# Mutations in a minibinder against an HTH gntR-type domain-containing protein

The target is an HTH gntR-type domain-containing protein.

Target sequence: MVRVDPNSSVPPFEQVRTAYAERINDGTLPVGAKLPTVRKLAEDLGIAPNTVAKAYRELEEAGLIETRGRAGTFVSAVGDESRERARQAAADYAALTRKLGLGRDEAKAIVDAALG

Starting binder sequence: SKKKKAEELEEEDDIRMYYVQEKISKKIEKQFPGEIDEEVKRKLEFKYDKALMKALKKYPDYESEDFKRELARLIYEAIKEQIEESKAEKAAQ

In silico complex, binder last:
């Protein structure tokens, strides 16, 4: 469940945006999952609806969610396509590391270094 | 296509109407320089939501000029009201 710390130096809309982005990226919220309505989430969190709308707008601009008018707001299939491309690249890398005789720990370290 | 267009006309999520409201409120706030501090702004956001809902009840098409004019009127009054309320609170301290 998403929560907001009103005493944090991080603005509430950023807290909401980050929480949903993390859940979408790690698969906790799968493609096609419906997000709460702006008004429902705002009521649950005790923040203004416009604050939630701002967070959703930024998630949509990042390609993580899409709106379908009155049907609601959903985790984007476009974002899943990007994650599928990333998963394919990882599979290709794994195949390469096996061909090169790299161990699992070494293969992970190389990726960690690349991610910075 | 027709499917996407029909879904955009069904506004359950309300996100686009908040975009319209935000643009209008930011424009009107410029008419009150120096009068809208952080505390006033926080209280205004809840008044803006009430203004938005009232305008939608009267003019459901949030893209229409009638809606935008009514919302602008309500936002202007909300700002004036909130500024006066904040002045009264300071005077009572």
């Amino acid at each position: 469940m998403v929560r907001v710390d009103p005493n944090s130096s991080v603005p509430p809309f950023e807290q909401v945006r980050t929480a949903y982005a993390e859940r979408i990226n790690d698969g906790t919220l799968p493609v096609g999952a419906k997000l709460p309505t702006v008004r429902k989430l705002a009521e649950d969190l005790g923040i203004a609806p416009n604050t939630v709308a701002k967070a959703y707008r930024e998630l949509e601009e990042a390609g993580l969610i899409e709106t379908r008018g009155r049907a609601g707001t959903f985790v984007s299939a476009v974002g899943d396509e990007s994650r599928e491309r990333a998963r394919q690249a990882a599979a290709d890398y794994a195949a390469l590391t096996r061909k090169l005789g790299l161990g699992r720990d070494e293969a992970k370290a190389i990726v960690d270094a690349a991610l910075g | 296509s027709k499917k996407k267009k029909a879904e955009e006309l069904e506004e359950e999520d309300d996100i686009r109407m908040y975009y319209v409201q935000e643009k209008i409120s930011k424009k009107i706030e410029k008419q009150f320089p120096g009068e809208i501090d952080e505390e006033v702004k926080r209280k205004l956001e809840f008044k803006y939501d009430k203004a938005l809902m009232k305008a939608l009840k009267k003019y459901p098409d949030y893209e229409s000029e009638d809606f935008k004019r009514e919302l602008a009127r309500l936002i202007y009054e909300a700002i004036k009201e909130q500024i006066e309320e904040s002045k009264a609170e300071k005077a009572a301290q």

All structures and binding outcomes described here come from computation, and none has been measured.

## E63->K

What happens when E63->K reverses a charge in a binder loop?

The modelled interaction stays about the same. Neither glutamate nor lysine keeps up a contact with the target here, so the charge probably has nothing to act on. The starting design remains the current lead.

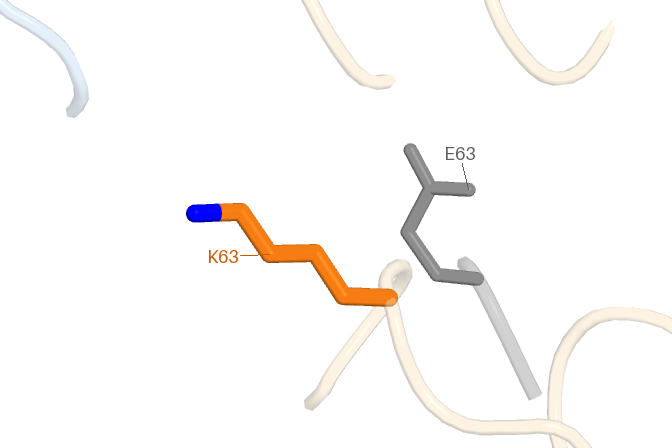
E63->K has no target residue near enough to draw; close-ups show the old side chain in gray, the new one in orange and target residues in blue. Throughout, dashed lines are the polar contacts of just the one model drawn; the description keeps to bonds found in a majority of the models.

## E12->L and Y19->M

How does the binder fare with E12->L and Y19->M in its first helix?

Predicted binding is essentially unchanged, and neither mutation is kept. Leucine lies against the target's R70 as glutamate did. Methionine preserves the contact with target R57 but, lacking tyrosine's hydroxyl, loses the hydrogen bond to target E60. Binder D13 gains a hydrogen bond to the backbone of target V38, so the lost bond may be either offset or unimportant.

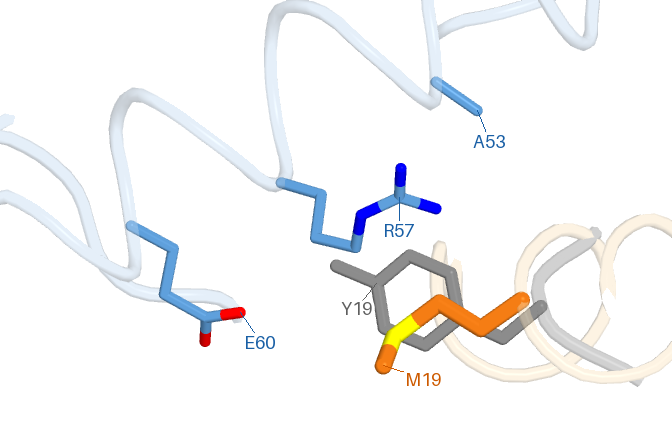
Y19->M is shown with target residues A53, R57 and E60.

## L9->N

Does L9->N, which makes a hydrophobic binder loop residue polar, matter?

The variant is about as good a predicted binder as the current lead and is set aside. Neither side chain has a lasting contact with the target, which likely explains the tolerance.

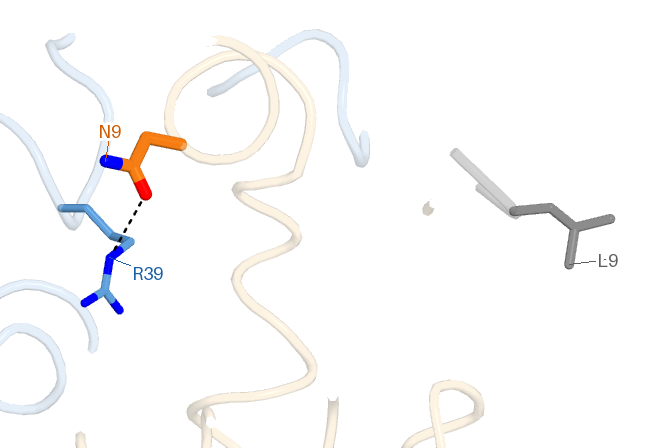
L9->N appears with target R39, with the old binder laid onto the new pose.

## D14->T and D49->F

What comes of replacing two binder aspartates, through D14->T in the first helix and D49->F in the second?

This is a poorer predicted binder, and it is dropped. In the current lead, D49 forms a salt bridge with target R39 and rests against target P49, while D14 has no stable partner. Phenylalanine cannot pair with arginine's charge as aspartate does, but the variant cannot be placed reliably on the target, and neither mutation can be blamed alone.

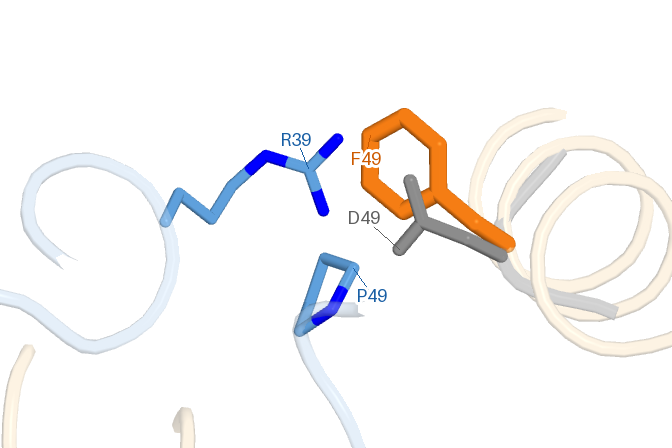
D49->F is shown near target R39 and P49, with the variant laid onto the earlier design's pose.

## E11->D and E12->V

What do the neighboring first-helix mutations E11->D and E12->V do?

They leave the modelled interaction about as strong as before and are not carried forward. Binder position 11 trades a faint contact with target R70 for one with target T37, while valine stays against R70. Binder D14 gains contacts with target T37 and V38, including a hydrogen bond to the V38 backbone. Added contacts evidently need not improve the prediction.

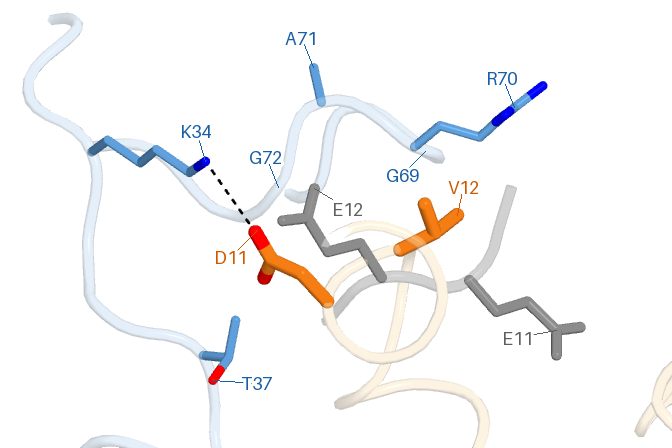
E11->D and E12->V are shown among target residues including T37, G69 and R70.

## E7->D and D49->Y

Where does a variant with E7->D in a binder loop and D49->Y in the second helix stand?

It comes out roughly level in predicted binding, so the current lead stays. Binder E7 had no regular target contact, and tyrosine cannot reproduce the salt bridge from D49 to target R39. The variant's placement is uncertain, however, so contacts cannot explain why the pair is tolerated.

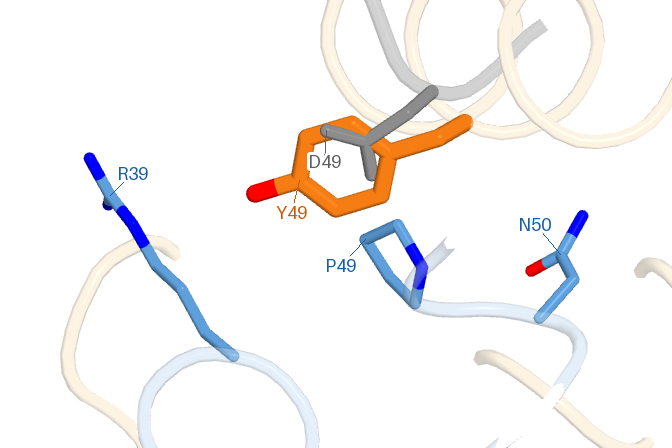
D49->Y is shown with target R39, P49 and N50.

## E12->Q and D49->N

What if two binder acids become neutral amides, through E12->Q and D49->N?

The modelled interaction hardly changes, and the pair is left behind. Glutamine only grazes target R70, while asparagine keeps the contact with target P49 but loses the salt bridge to target R39. That bridge therefore seems dispensable in this design, and its loss alone is an unlikely explanation for the result of D14->T with D49->F.

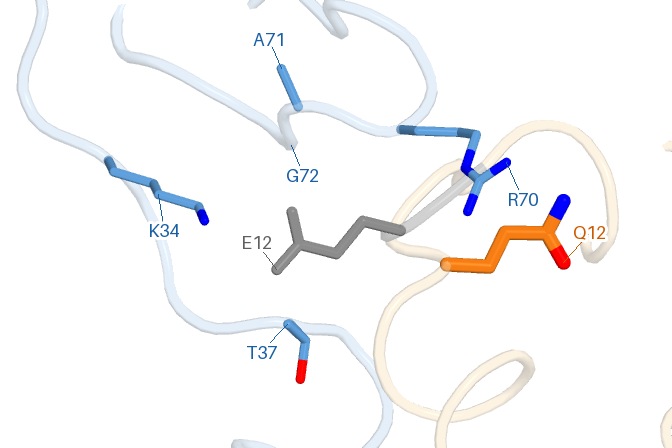
E12->Q is shown with target residues including T37, R70 and G72.

## E11->D and E12->L

How does E11->D do when paired with E12->L?

The variant is neither a better nor a poorer predicted binder, and the current lead stands. Aspartate rests on target T37 instead of skimming target R70, and leucine maintains position 12's contact with R70. That contact apparently needs no negative charge.

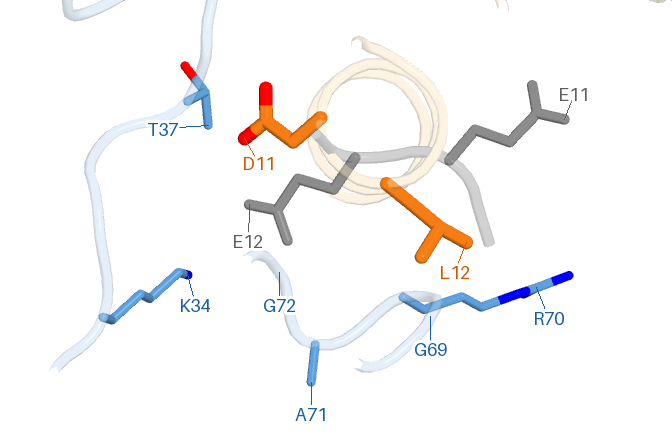
E11->D and E12->L appear among target residues including T37, G69 and R70.

## E7->W

Does E7->W, which puts a large aromatic side chain in a binder loop, have an effect?

Predicted binding holds about steady, and the mutation is not adopted. Tryptophan, like the glutamate it replaces, finds no persistent partner on the target. Its broad surface presumably adds little without something to lie against.

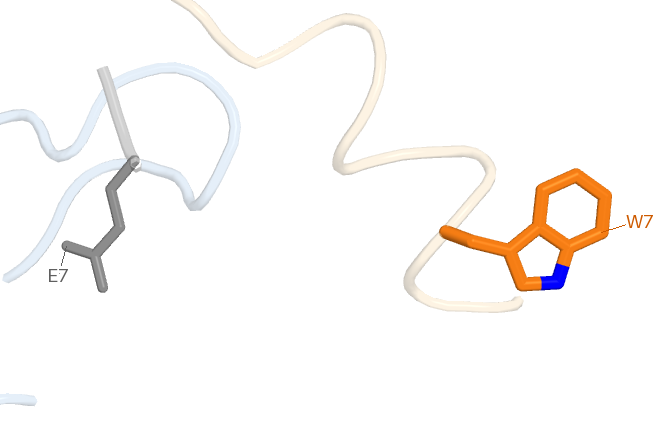
E7->W is shown with the old binder laid onto the new pose and no target residue close enough to draw.

## E10->D and E45->D

What follows from shortening two binder glutamates, with E10->D in a loop and E45->D in the second helix?

The modelled interaction gets much stronger, and this variant becomes the current lead. Where E10 had no settled contact, D10 lies against the target's loop residues G69 and R70. E45 only brushed target A48 and T51, whereas D45 meets target N50 and forms a hydrogen bond with it.

The binder also shifts on the target. Its E11 now contacts target T37 and V38 and hydrogen-bonds to the V38 backbone, while its Y18 leaves V38 and its Y19 loses the hydrogen bond to target E60. Both mutations preserve charge, so the gain plausibly reflects a better fit of the shorter side chains, though their separate shares are unknown.

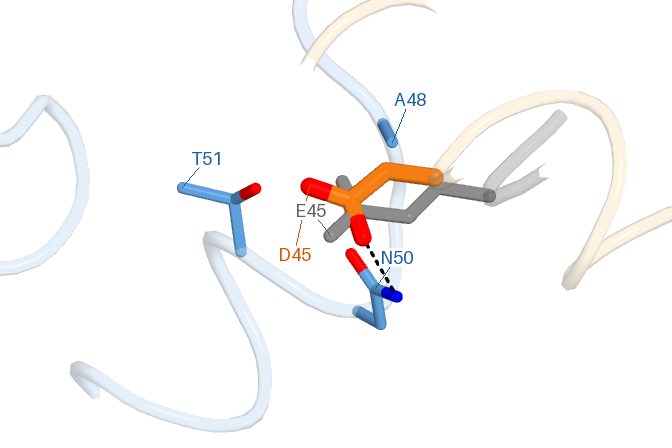
E45->D is shown with target A48, N50 and T51.

## E22->D and D49->F

What is the effect of E22->D in the first helix together with D49->F?

This is a much poorer predicted binder, and it is discarded. Binder E22 formed salt bridges with target K54 and R57, which the shorter aspartate seems unable to reach. Phenylalanine lies against target R39 and P49 but forms no salt bridge. The binder moves, with its D10 leaving target G69 and R70 and its E11 leaving target T37, as its D14 and D13 take their respective places. Either mutation could contribute.

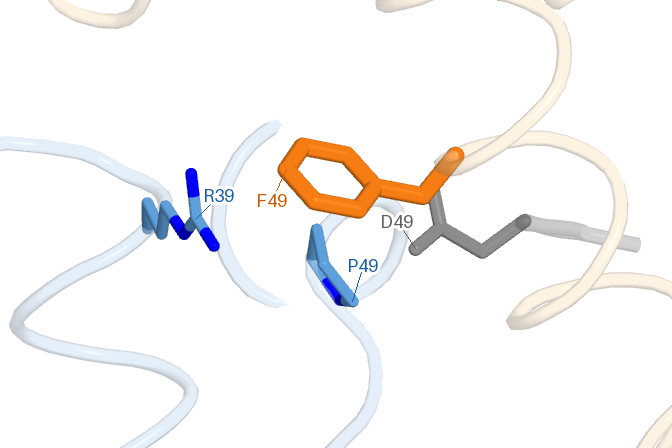
D49->F is shown with target R39 and P49.

## E8->K and D14->E

How does the binder respond to E8->K in a loop and D14->E in the first helix?

It becomes a better predicted binder, and both mutations join the current lead. Binder D14 scarcely reached target R39, whereas the longer glutamate forms a salt bridge with it. Lysine gives up E8's marginal contact with target R70, and binder E11 no longer rests on target V38. The new bridge is a plausible cause, though neither mutation is tested alone.

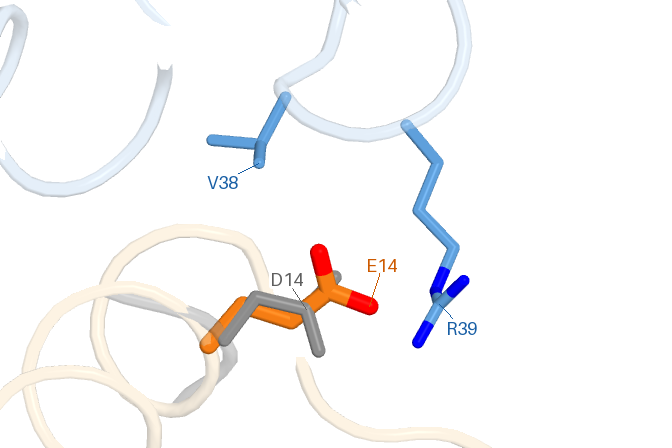
D14->E is shown with target V38 and R39.

## Y18->D and E22->Q

What happens with Y18->D and E22->Q, a turn apart on the first helix?

The modelled interaction gets far weaker, so neither is retained. Binder Y18 covered target P49, N50 and A53 and hydrogen-bonded to target R39, while E22 paired with target K54 and R57. A short, charged aspartate may suit the partly nonpolar patch poorly, and glutamine cannot form salt bridges. Both explanations are tentative because the variant has no dependable placement.

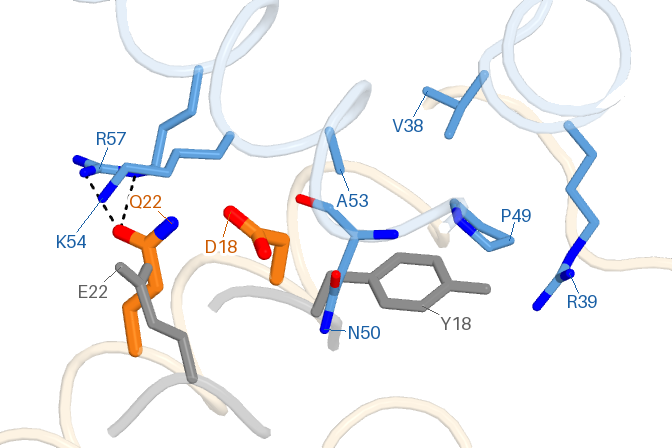
Y18->D and E22->Q are shown with target residues including P49, A53, K54 and R57.

## Y18->Q

What does Y18->Q do on its own?

It makes a better predicted binder and enters the current lead. Glutamine loses tyrosine's hydrogen bond to target R39 but still lies across target P49, N50 and A53, and binder E14 gains a contact with target V38. An aromatic ring is evidently unnecessary here, and the slimmer neutral side chain may let the helix settle more closely.

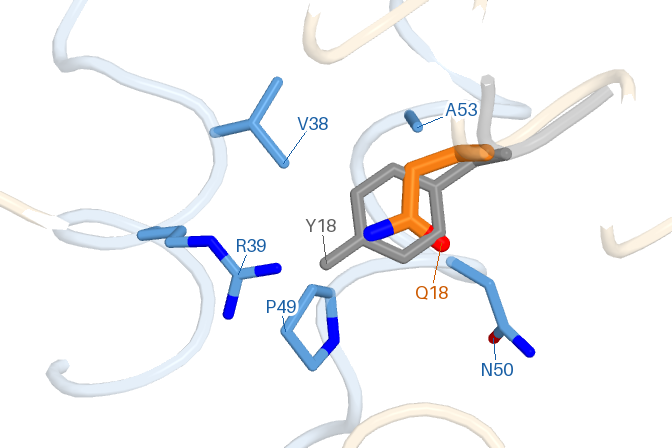
Y18->Q is shown with target V38, R39, P49, N50 and A53.

## D10->Y and F46->R

Where do D10->Y in the loop and F46->R in the second helix leave the binder?

It is a far poorer predicted binder, and the current lead is unchanged. D10 sat against target G69 and R70, and F46 against the hydrophobic target residues I47 and A48. Arginine's charge probably suits that patch badly, and tyrosine may crowd the target loop, but the variant's position is too uncertain to confirm either idea.

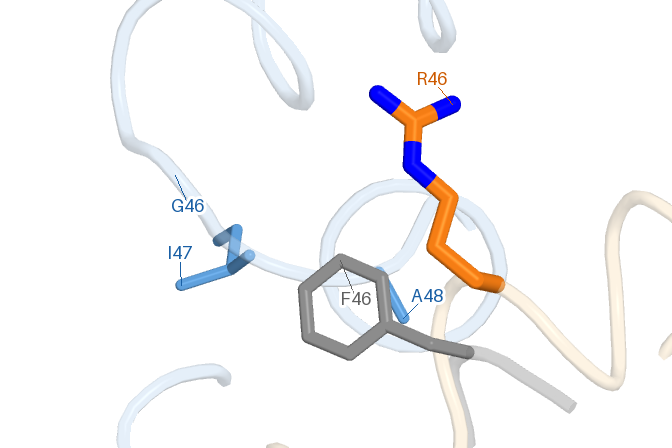
F46->R is shown near target G46, I47 and A48, with the variant laid onto the earlier design's pose.

## E11->W and Y48->N

What results from E11->W in the first helix with Y48->N in the second?

The modelled interaction weakens sharply, and the pair is rejected. Binder E11 contacted target T37 and V38 and hydrogen-bonded to the V38 backbone, an arrangement bulky tryptophan is unlikely to reproduce. Binder Y48 had no consistent target contact but might support the binder's own fold. Without a trustworthy structure for this complex, the cause stays open.

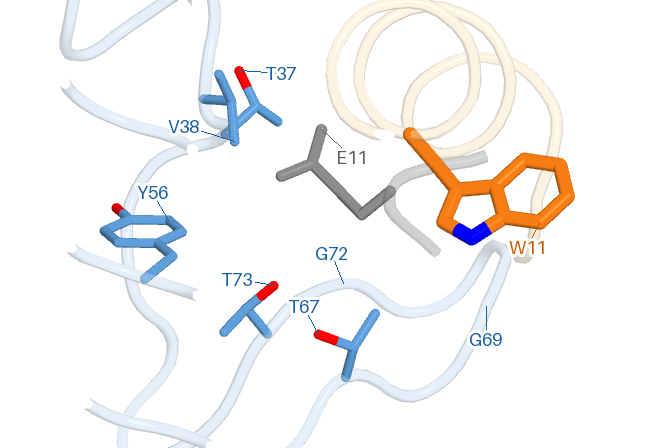
E11->W is shown near target residues including T37, V38 and Y56, with the variant laid onto the earlier design's pose.

## The final design

Which variant ranks highest?

The one carrying E8->K, E10->D, D14->E, Y18->Q and E45->D is a much better predicted binder than the start, and its interface is modelled with confidence.

Final binder sequence: SKKKKAEKLDEEDEIRMQYVQEKISKKIEKQFPGEIDEEVKRKLDFKYDKALMKALKKYPDYESEDFKRELARLIYEAIKEQIEESKAEKAAQ

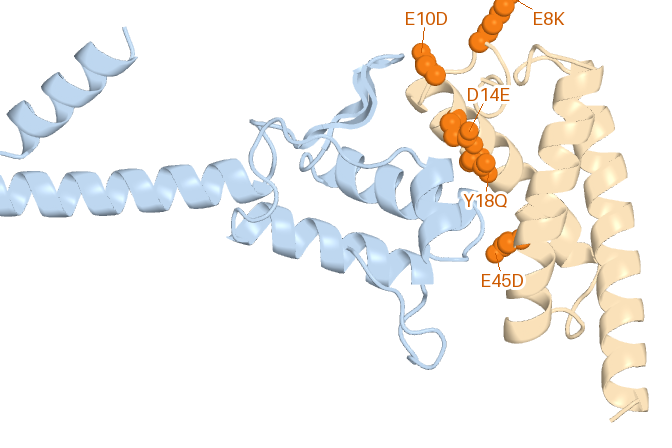
The final complex shows the target in pale blue, the binder in pale orange and the side chains that differ from the start as orange spheres.

What does this target want from a binder?

The predictions favor acids of suitable length facing its basic residues: binder D10 at target R70, E14 and the seemingly more replaceable D49 at target R39, and E22 at target K54 and R57. Binder E11 adds a hydrogen bond to the target's V38 backbone. Binder D45 arrives with a large predicted gain, although its bond to target N50 is not among the final contacts.

They also favor uncharged side chains elsewhere: binder F46 on target I47 and A48, Q18 on target P49, N50 and A53, I15 and Y19 around target R57, and M53 along target R39.

Judging from paired mutations, the changes to avoid are bulky aromatics at binder positions 10 and 11, aspartate at 18, shortening or neutralizing E22, arginine at 46 and phenylalanine at 49. Mutations at the noncontacting loop positions 7, 9 and 63 make little predicted difference.